Engineer: The target is a ferritin-like domain-containing protein from Alphaproteobacteria: MTSRWTLDTVAWHRFDSTLVDPDLLAVVKAAALIEANAADYVAYLCNVFADDPEFVAAAQHWGVEEEQHGAALGRWAELADPSFDFAAALHSFRVLYHVPVELAHSIRGSRVGELIARQVVETGTSSFYSAIRDAAREPVLTEVAGRIASDEFFITVCSPVSPNTMTIGATSASSHA
The starting design is a 72-residue minibinder: MKSPIQKMFELLINDDDSQDVFQSIEEENDDDDDDDDKVKIKVIIRFLLDMKLGINPDEFDEFIKFFSPLFK

Folding the sequences together gives this model.
Amino acid sequence: MTSRWTLDTVAWHRFDSTLVDPDLLAVVKAAALIEANAADYVAYLCNVFADDPEFVAAAQHWGVEEEQHGAALGRWAELADPSFDFAAALHSFRVLYHVPVELAHSIRGSRVGELIARQVVETGTSSFYSAIRDAAREPVLTEVAGRIASDEFFITVCSPVSPNTMTIGATSASSHA
Amino acid sequence: MKSPIQKMFELLINDDDSQDVFQSIEEENDDDDDDDDKVKIKVIIRFLLDMKLGINPDEFDEFIKFFSPLFK
């Protein structure tokens, strides 16, 4: 695991059902479903950038982090609402949301356009989870949202490095690169 | 004391990085019940749908209908 944190490092024992806000819970459930679509979006990006194996590797790594975000939010939502079946809801959500994972070309018109769009997404997503962190009263949600907000800020590194950054002295500390 | 949803809503509408997009969505989806946290939830979710998945505005209602059971 190359994330700055894992599900197991979250202080789940601090969960306090009396501090769950039902309306914020609805937001978190939706966010969990939306975040868990990273695997499909990663597959799409890997098709669009198929000729760039280092971008593909970075996107796959990013996808692992994003799946962790969806899993953490989903686990929290199931703790907060035991009747919520995250896996079943995600299956139903994927029937509704169609990521064009089969396409070998950008839906945004260019590969540079895909990179710019990702930068905007990651910035807005960091703001979103910072707002949850600051509004939540339940301490586990505060921790999870804060960790996700921090990860989304770090994904900025992934986006600017994707097409060109591995060609410079950033590769594995090897002096030959 | 403000509800968590009201606080989240205010944080997003005032955030430098999100406010232009968030305000645009709020203006399109204005409801005559200004204090209803359920309305604020819908705006917040539409923001995330737009930012994260790029959902077209004409598809928002379909997604909000899917999420409606979660608002309980």
How does it sit?

Analyst: Every structure and outcome here is computed, not measured. Binder helices 1 and 3 cover a hydrophobic patch around the target's Val27, Ile34, Phe128 and Ala131, while helix 4 lies against its Phe93, Leu96 and Tyr97. The binder's Lys52 forms salt bridges with target Glu35 and Glu66. We compare each mutant with the parent, the best design so far.

Engineer: What would you expect I5V to do to binding strength?

Analyst: Probably nothing, by the prediction. In helix 1, valine touches target Asp23 and Leu24 just as isoleucine does, so the extra carbon seems dispensable. The parent stays.

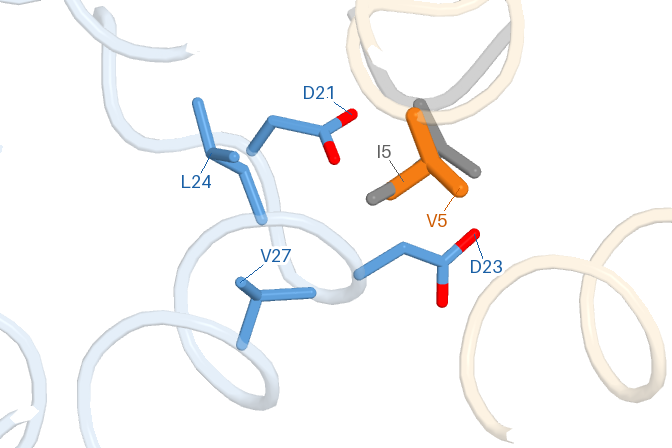
I5V near target Asp23 and Leu24, with the old side chain gray, the new one orange and target residues blue. Here and below, any dashes link polar atoms that lie close in one sampled model; the text counts only contacts that most of the models share.

Engineer: Would L49D+L53F+L70F compromise the binder's hold?

Analyst: Yes, the predicted hold is far weaker, so we drop it. In helix 3, Asp49 loses leucine's contact with target Ile34, and Phe53 trades Ile34 and Phe93 for Tyr41 while keeping Tyr97. In helix 4, Phe70 fits more closely against the target than leucine does. Putting a charge beside a hydrophobic patch may be the cost, but no substitution is isolated.

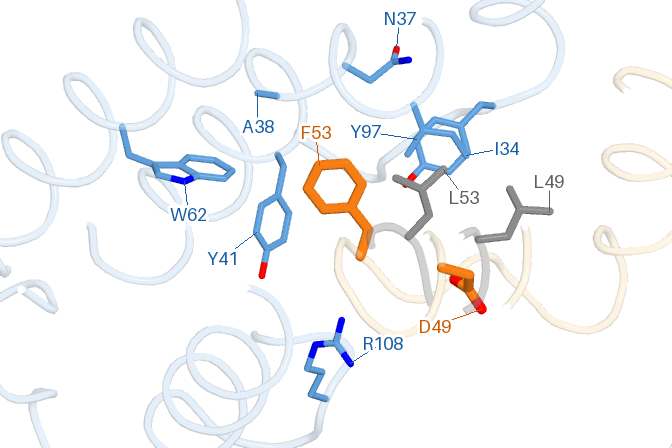
L53F and L49D, with target Ile34, Tyr41 and Tyr97.

Engineer: Weaker or stronger with P4R?

Analyst: Neither, as modelled. In helix 1, arginine keeps proline's contacts with target Asp21 and Leu24, reaches Arg137 and hydrogen-bonds to the Ala135 backbone. However, the binder's Lys2 and Lys7 lose their hydrogen bonds to the target, which may cancel the gain. The parent is unchanged.

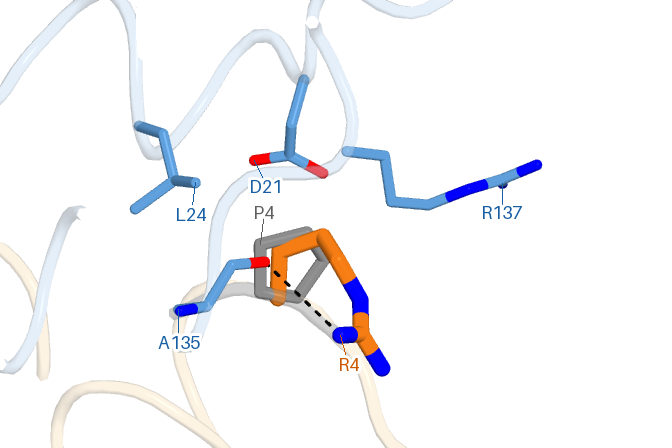
P4R among target Asp21, Leu24, Ala135 and Arg137.

Engineer: Which direction does affinity move with F63L?

Analyst: The predicted affinity stays put, and we keep phenylalanine. Leucine at this helix 4 position gives up target Phe93 but still meets Leu96 and Tyr97. A smaller hydrophobic side chain apparently suffices.

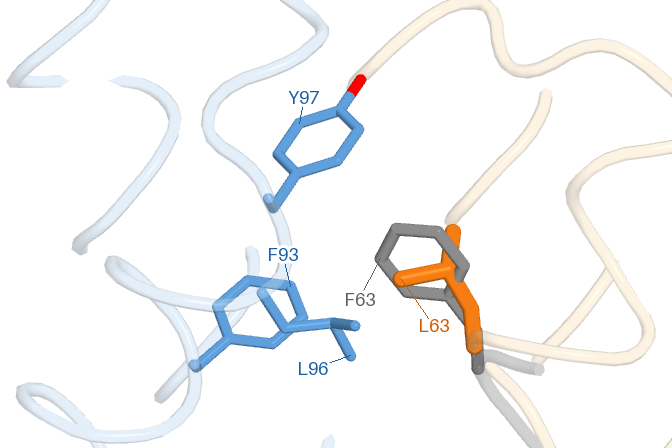
F63L beside target Phe93, Leu96 and Tyr97.

Engineer: How does M1F+I5V+L53Y fare against the parent?

Analyst: About equally in the prediction, so it isn't kept. The binder's Met1 only grazes target Arg137, and Phe1 finds no lasting partner. Val5 preserves the old contacts. Tyr53 loses target Phe93 but keeps Ile34 and Tyr97, and hydrogen-bonds to the backbone of Ile34 and Asn37. An aromatic ring can evidently fit here.

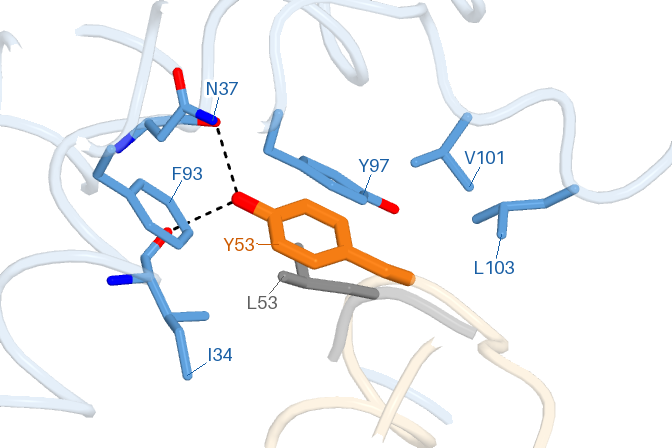
L53Y with target Ile34, Asn37, Phe93 and Tyr97.

Engineer: Does P4R+I41V+N56P push affinity up or down?

Analyst: Up, as computed, and this mutant becomes the parent. Arg4 again bonds to the target's Ala135 backbone, despite lying near the like-charged Arg137. Val41 in helix 3 retains isoleucine's contacts with target Asp23 and Val27. Loop position 56 has no steady target contact before or after, though proline might stiffen the loop. P4R alone makes no clear difference, so the gain seems to need one or both of the others.

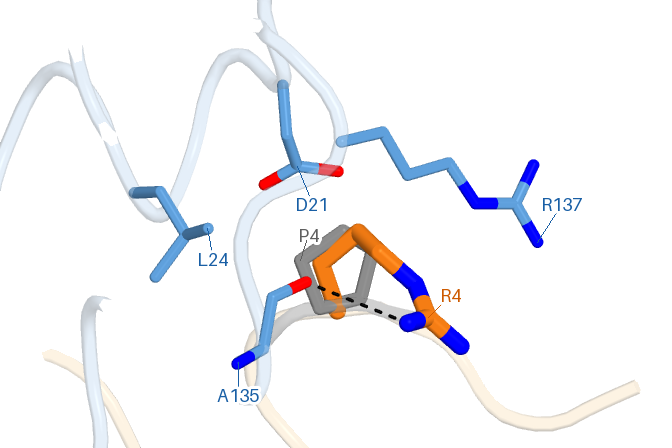
P4R with target Asp21, Leu24, Ala135 and Arg137.

Engineer: What do you expect from M8L?

Analyst: Weaker predicted binding, so methionine stays. From helix 1, Met8 touches target Leu24, Val27, Phe128, Ala131 and Ile132. The shorter, branched leucine misses Val27 and Phe128, which suggests that it leaves this hollow less well filled.

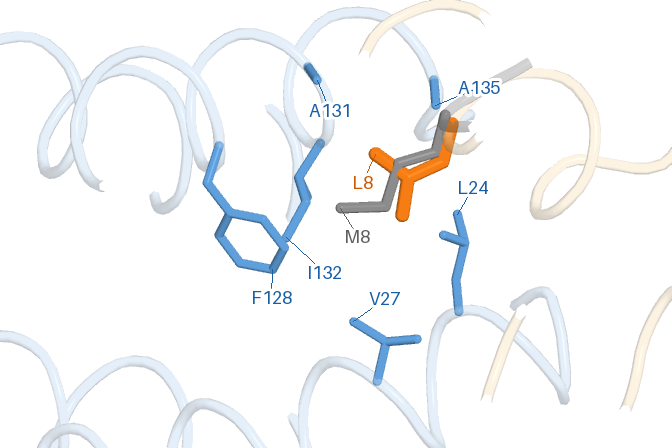
M8L among target Leu24, Val27, Phe128, Ala131 and Ile132.

Engineer: Is L12T likely to loosen the hold?

Analyst: Yes, the modelled hold is far weaker, and it is discarded. Leu12 in helix 1 rests against target Ala131, which threonine hardly reaches. The binder's Lys7, Met8 and Asp17 also lose contacts, though others appear. Threonine is smaller, more polar and less suited to a helix, so it may disturb how this segment sits.

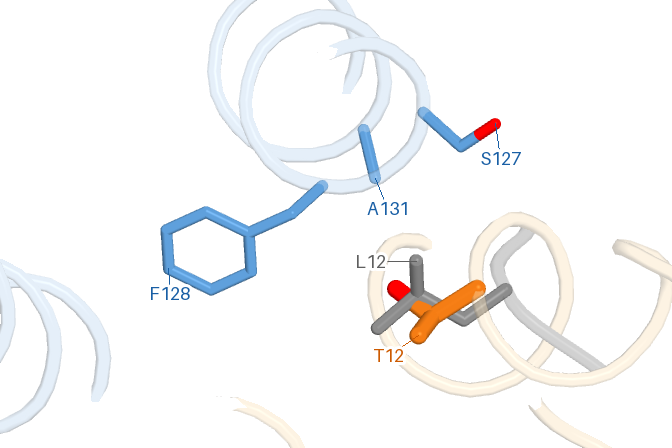
L12T near target Ser127, Phe128 and Ala131.

Engineer: Is the binder weaker or stronger with E26I?

Analyst: Stronger, the prediction says, making this the new parent. Position 26 lies in binder helix 2, and neither glutamate nor isoleucine makes steady contact with the target. The contacts don't explain the gain; an effect on the binder's own fold is one possibility.

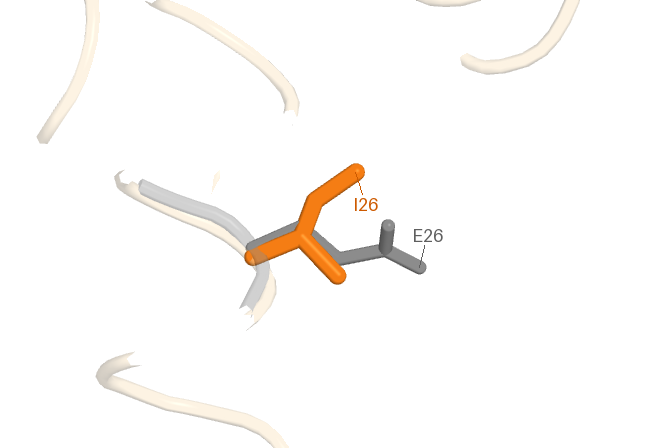
E26I, with no target residue close enough to draw.

Engineer: Where does affinity go with R4E+L12Y+F67I?

Analyst: Sharply downward in the prediction, so we leave it. The complex can't be placed reliably, so only the old contacts offer clues. Glu4 would bring negative charge near target Asp21, and Tyr12 might crowd Ala131. In helix 4, Ile67 removes a ring that spans target Ala30, Leu33, Ile34 and Phe93. Any of these could contribute.

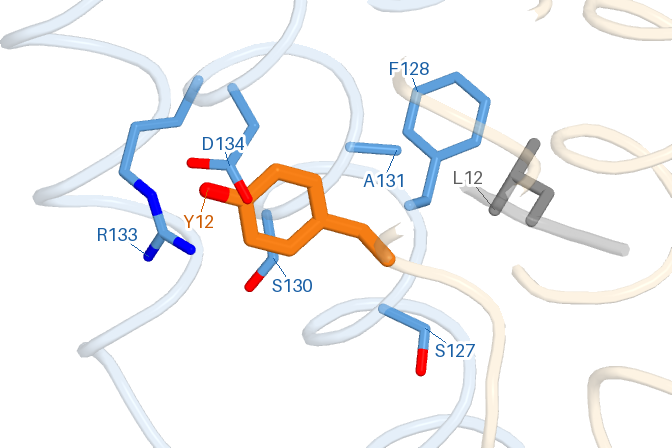
L12Y laid onto the parent's pose, near target Phe128, Ala131 and Asp134.

Engineer: How does L48F compare with the parent?

Analyst: It is predicted to fare about equally, and leucine stays. In helix 3, phenylalanine keeps target Ala31, Ile34 and Phe128 and adds Glu35 and Tyr129, while the binder's Leu53 loses target Phe93. There seems to be room for the ring, without a net benefit.

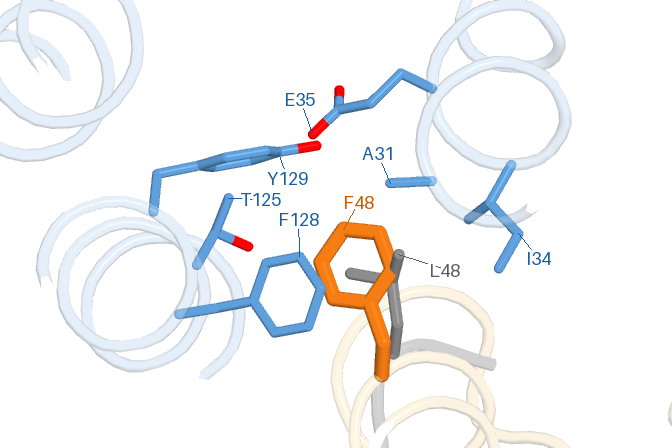
L48F among target Ala31, Ile34, Glu35, Phe128 and Tyr129.

Engineer: Would you say F71W pushes affinity up or down?

Analyst: Neither direction, as modelled, so the parent stands. At the end of helix 4, tryptophan keeps phenylalanine's contact with target Ala26 and adds a hydrogen bond to its backbone. The binder's Leu70 loses its packing against target Lys29, perhaps offsetting that.

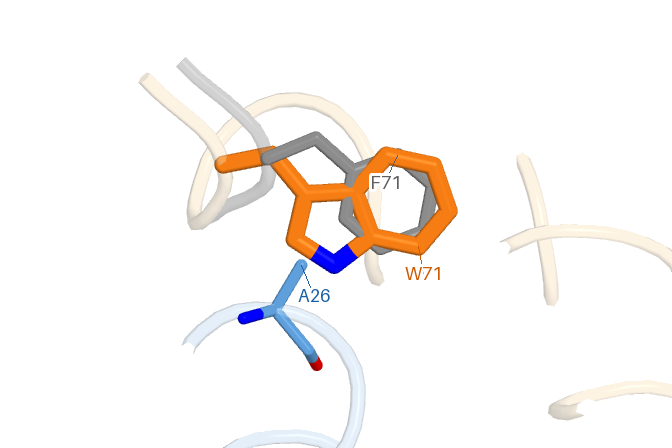
F71W beside target Ala26.

Engineer: What should I5V+M8L+L48F do to binding?

Analyst: Probably nothing, going by the prediction, and it isn't adopted. Val5 still touches target Asp23. Leu8 loses target Leu24, Val27 and Phe128, while Phe48 adds Glu35 and Tyr129, and the binder's Leu12 gains Phe128. That extra packing may make up for M8L, which is unfavorable alone in the earlier parent.

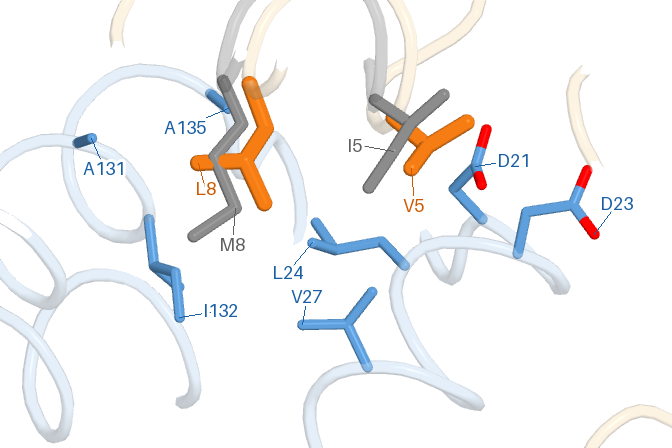
M8L and I5V near target Asp23, Leu24, Val27, Ala131 and Ile132.

Engineer: Would I5R+F47Y+K52T compromise the hold?

Analyst: Yes, severely in the prediction, so it is set aside. No dependable binding arrangement emerges. In the parent, Ile5 touches target Asp23, and Phe47 in helix 3 meets target Phe128; both substitutions add polarity. Threonine at 52 cannot form lysine's salt bridges to target Glu35 and Glu66. That is a plausible cause, though the effects can't be separated.

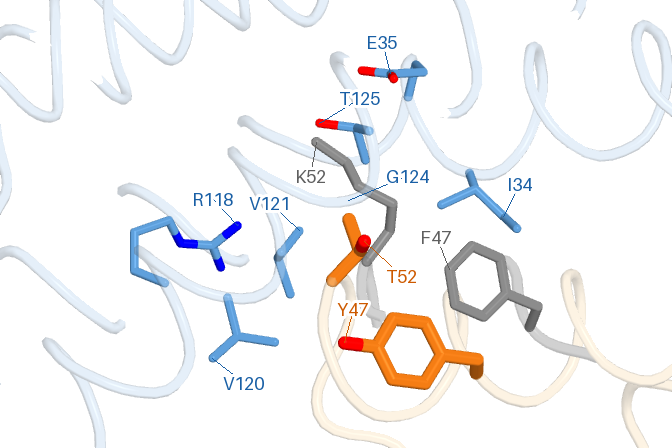
K52T and F47Y, with target Ile34, Glu35, Val120 and Thr125.

Engineer: Weaker or stronger with L12M+L48F+K52N?

Analyst: Far weaker, as computed, and the parent remains. Met12 keeps target Ala131 and adds Phe128, while Phe48 trades Ala31 for Thr125. Asn52 still touches target Ile34 but loses the salt bridges. L48F alone is tolerated, and both mutants lacking Lys52 do badly, so I suspect the lost charge, although L12M isn't ruled out.

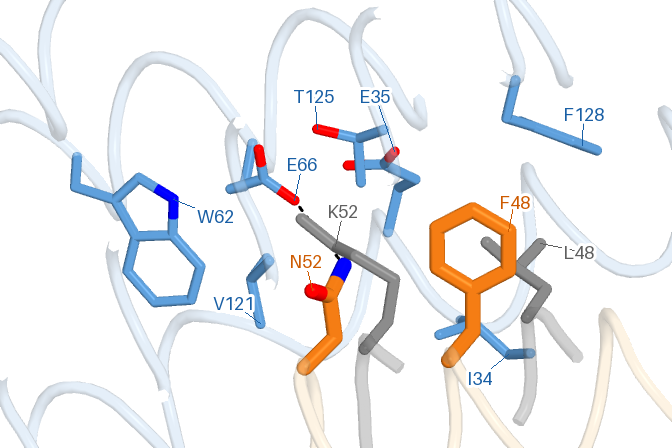
K52N and L48F, with target Ile34, Glu35, Glu66, Thr125 and Phe128.

Engineer: Which design comes out best overall?

Analyst: The one carrying P4R+E26I+I41V+N56P. It has a confidently modelled interface and is predicted to bind far better than the start.
Its sequence is: MKSRIQKMFELLINDDDSQDVFQSIIEENDDDDDDDDKVKVKVIIRFLLDMKLGIPPDEFDEFIKFFSPLFK

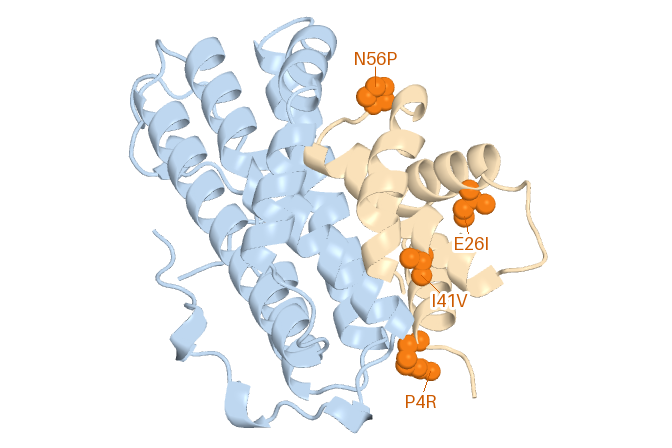
The final complex, with the target pale blue, the binder pale orange and side chains that differ from the start as orange spheres.

Engineer: So what does this target want from a binder?

Analyst: The predictions favor hydrophobic cover over the target's Val27, Ile34, Phe128 and Ala131. The clearest preferences in the binder are long, flexible methionine at 8 and leucine at 12. Mutants with several substitutions also suggest, less firmly, keeping lysine at 52 for the target's glutamates, leucine at 49 and phenylalanine at 67.

There is latitude for valine at 5, phenylalanine at 48, leucine at 63 and tryptophan at 71, but added contacts alone don't ensure better predicted binding. Away from the interface, isoleucine at 26 is favored, and proline at 56 is favored in combination with Arg4 and Val41. The predictions argue against shortening Met8 on its own or putting a small polar residue at 12, and probably against placing a charge at 49 or removing the one at 52.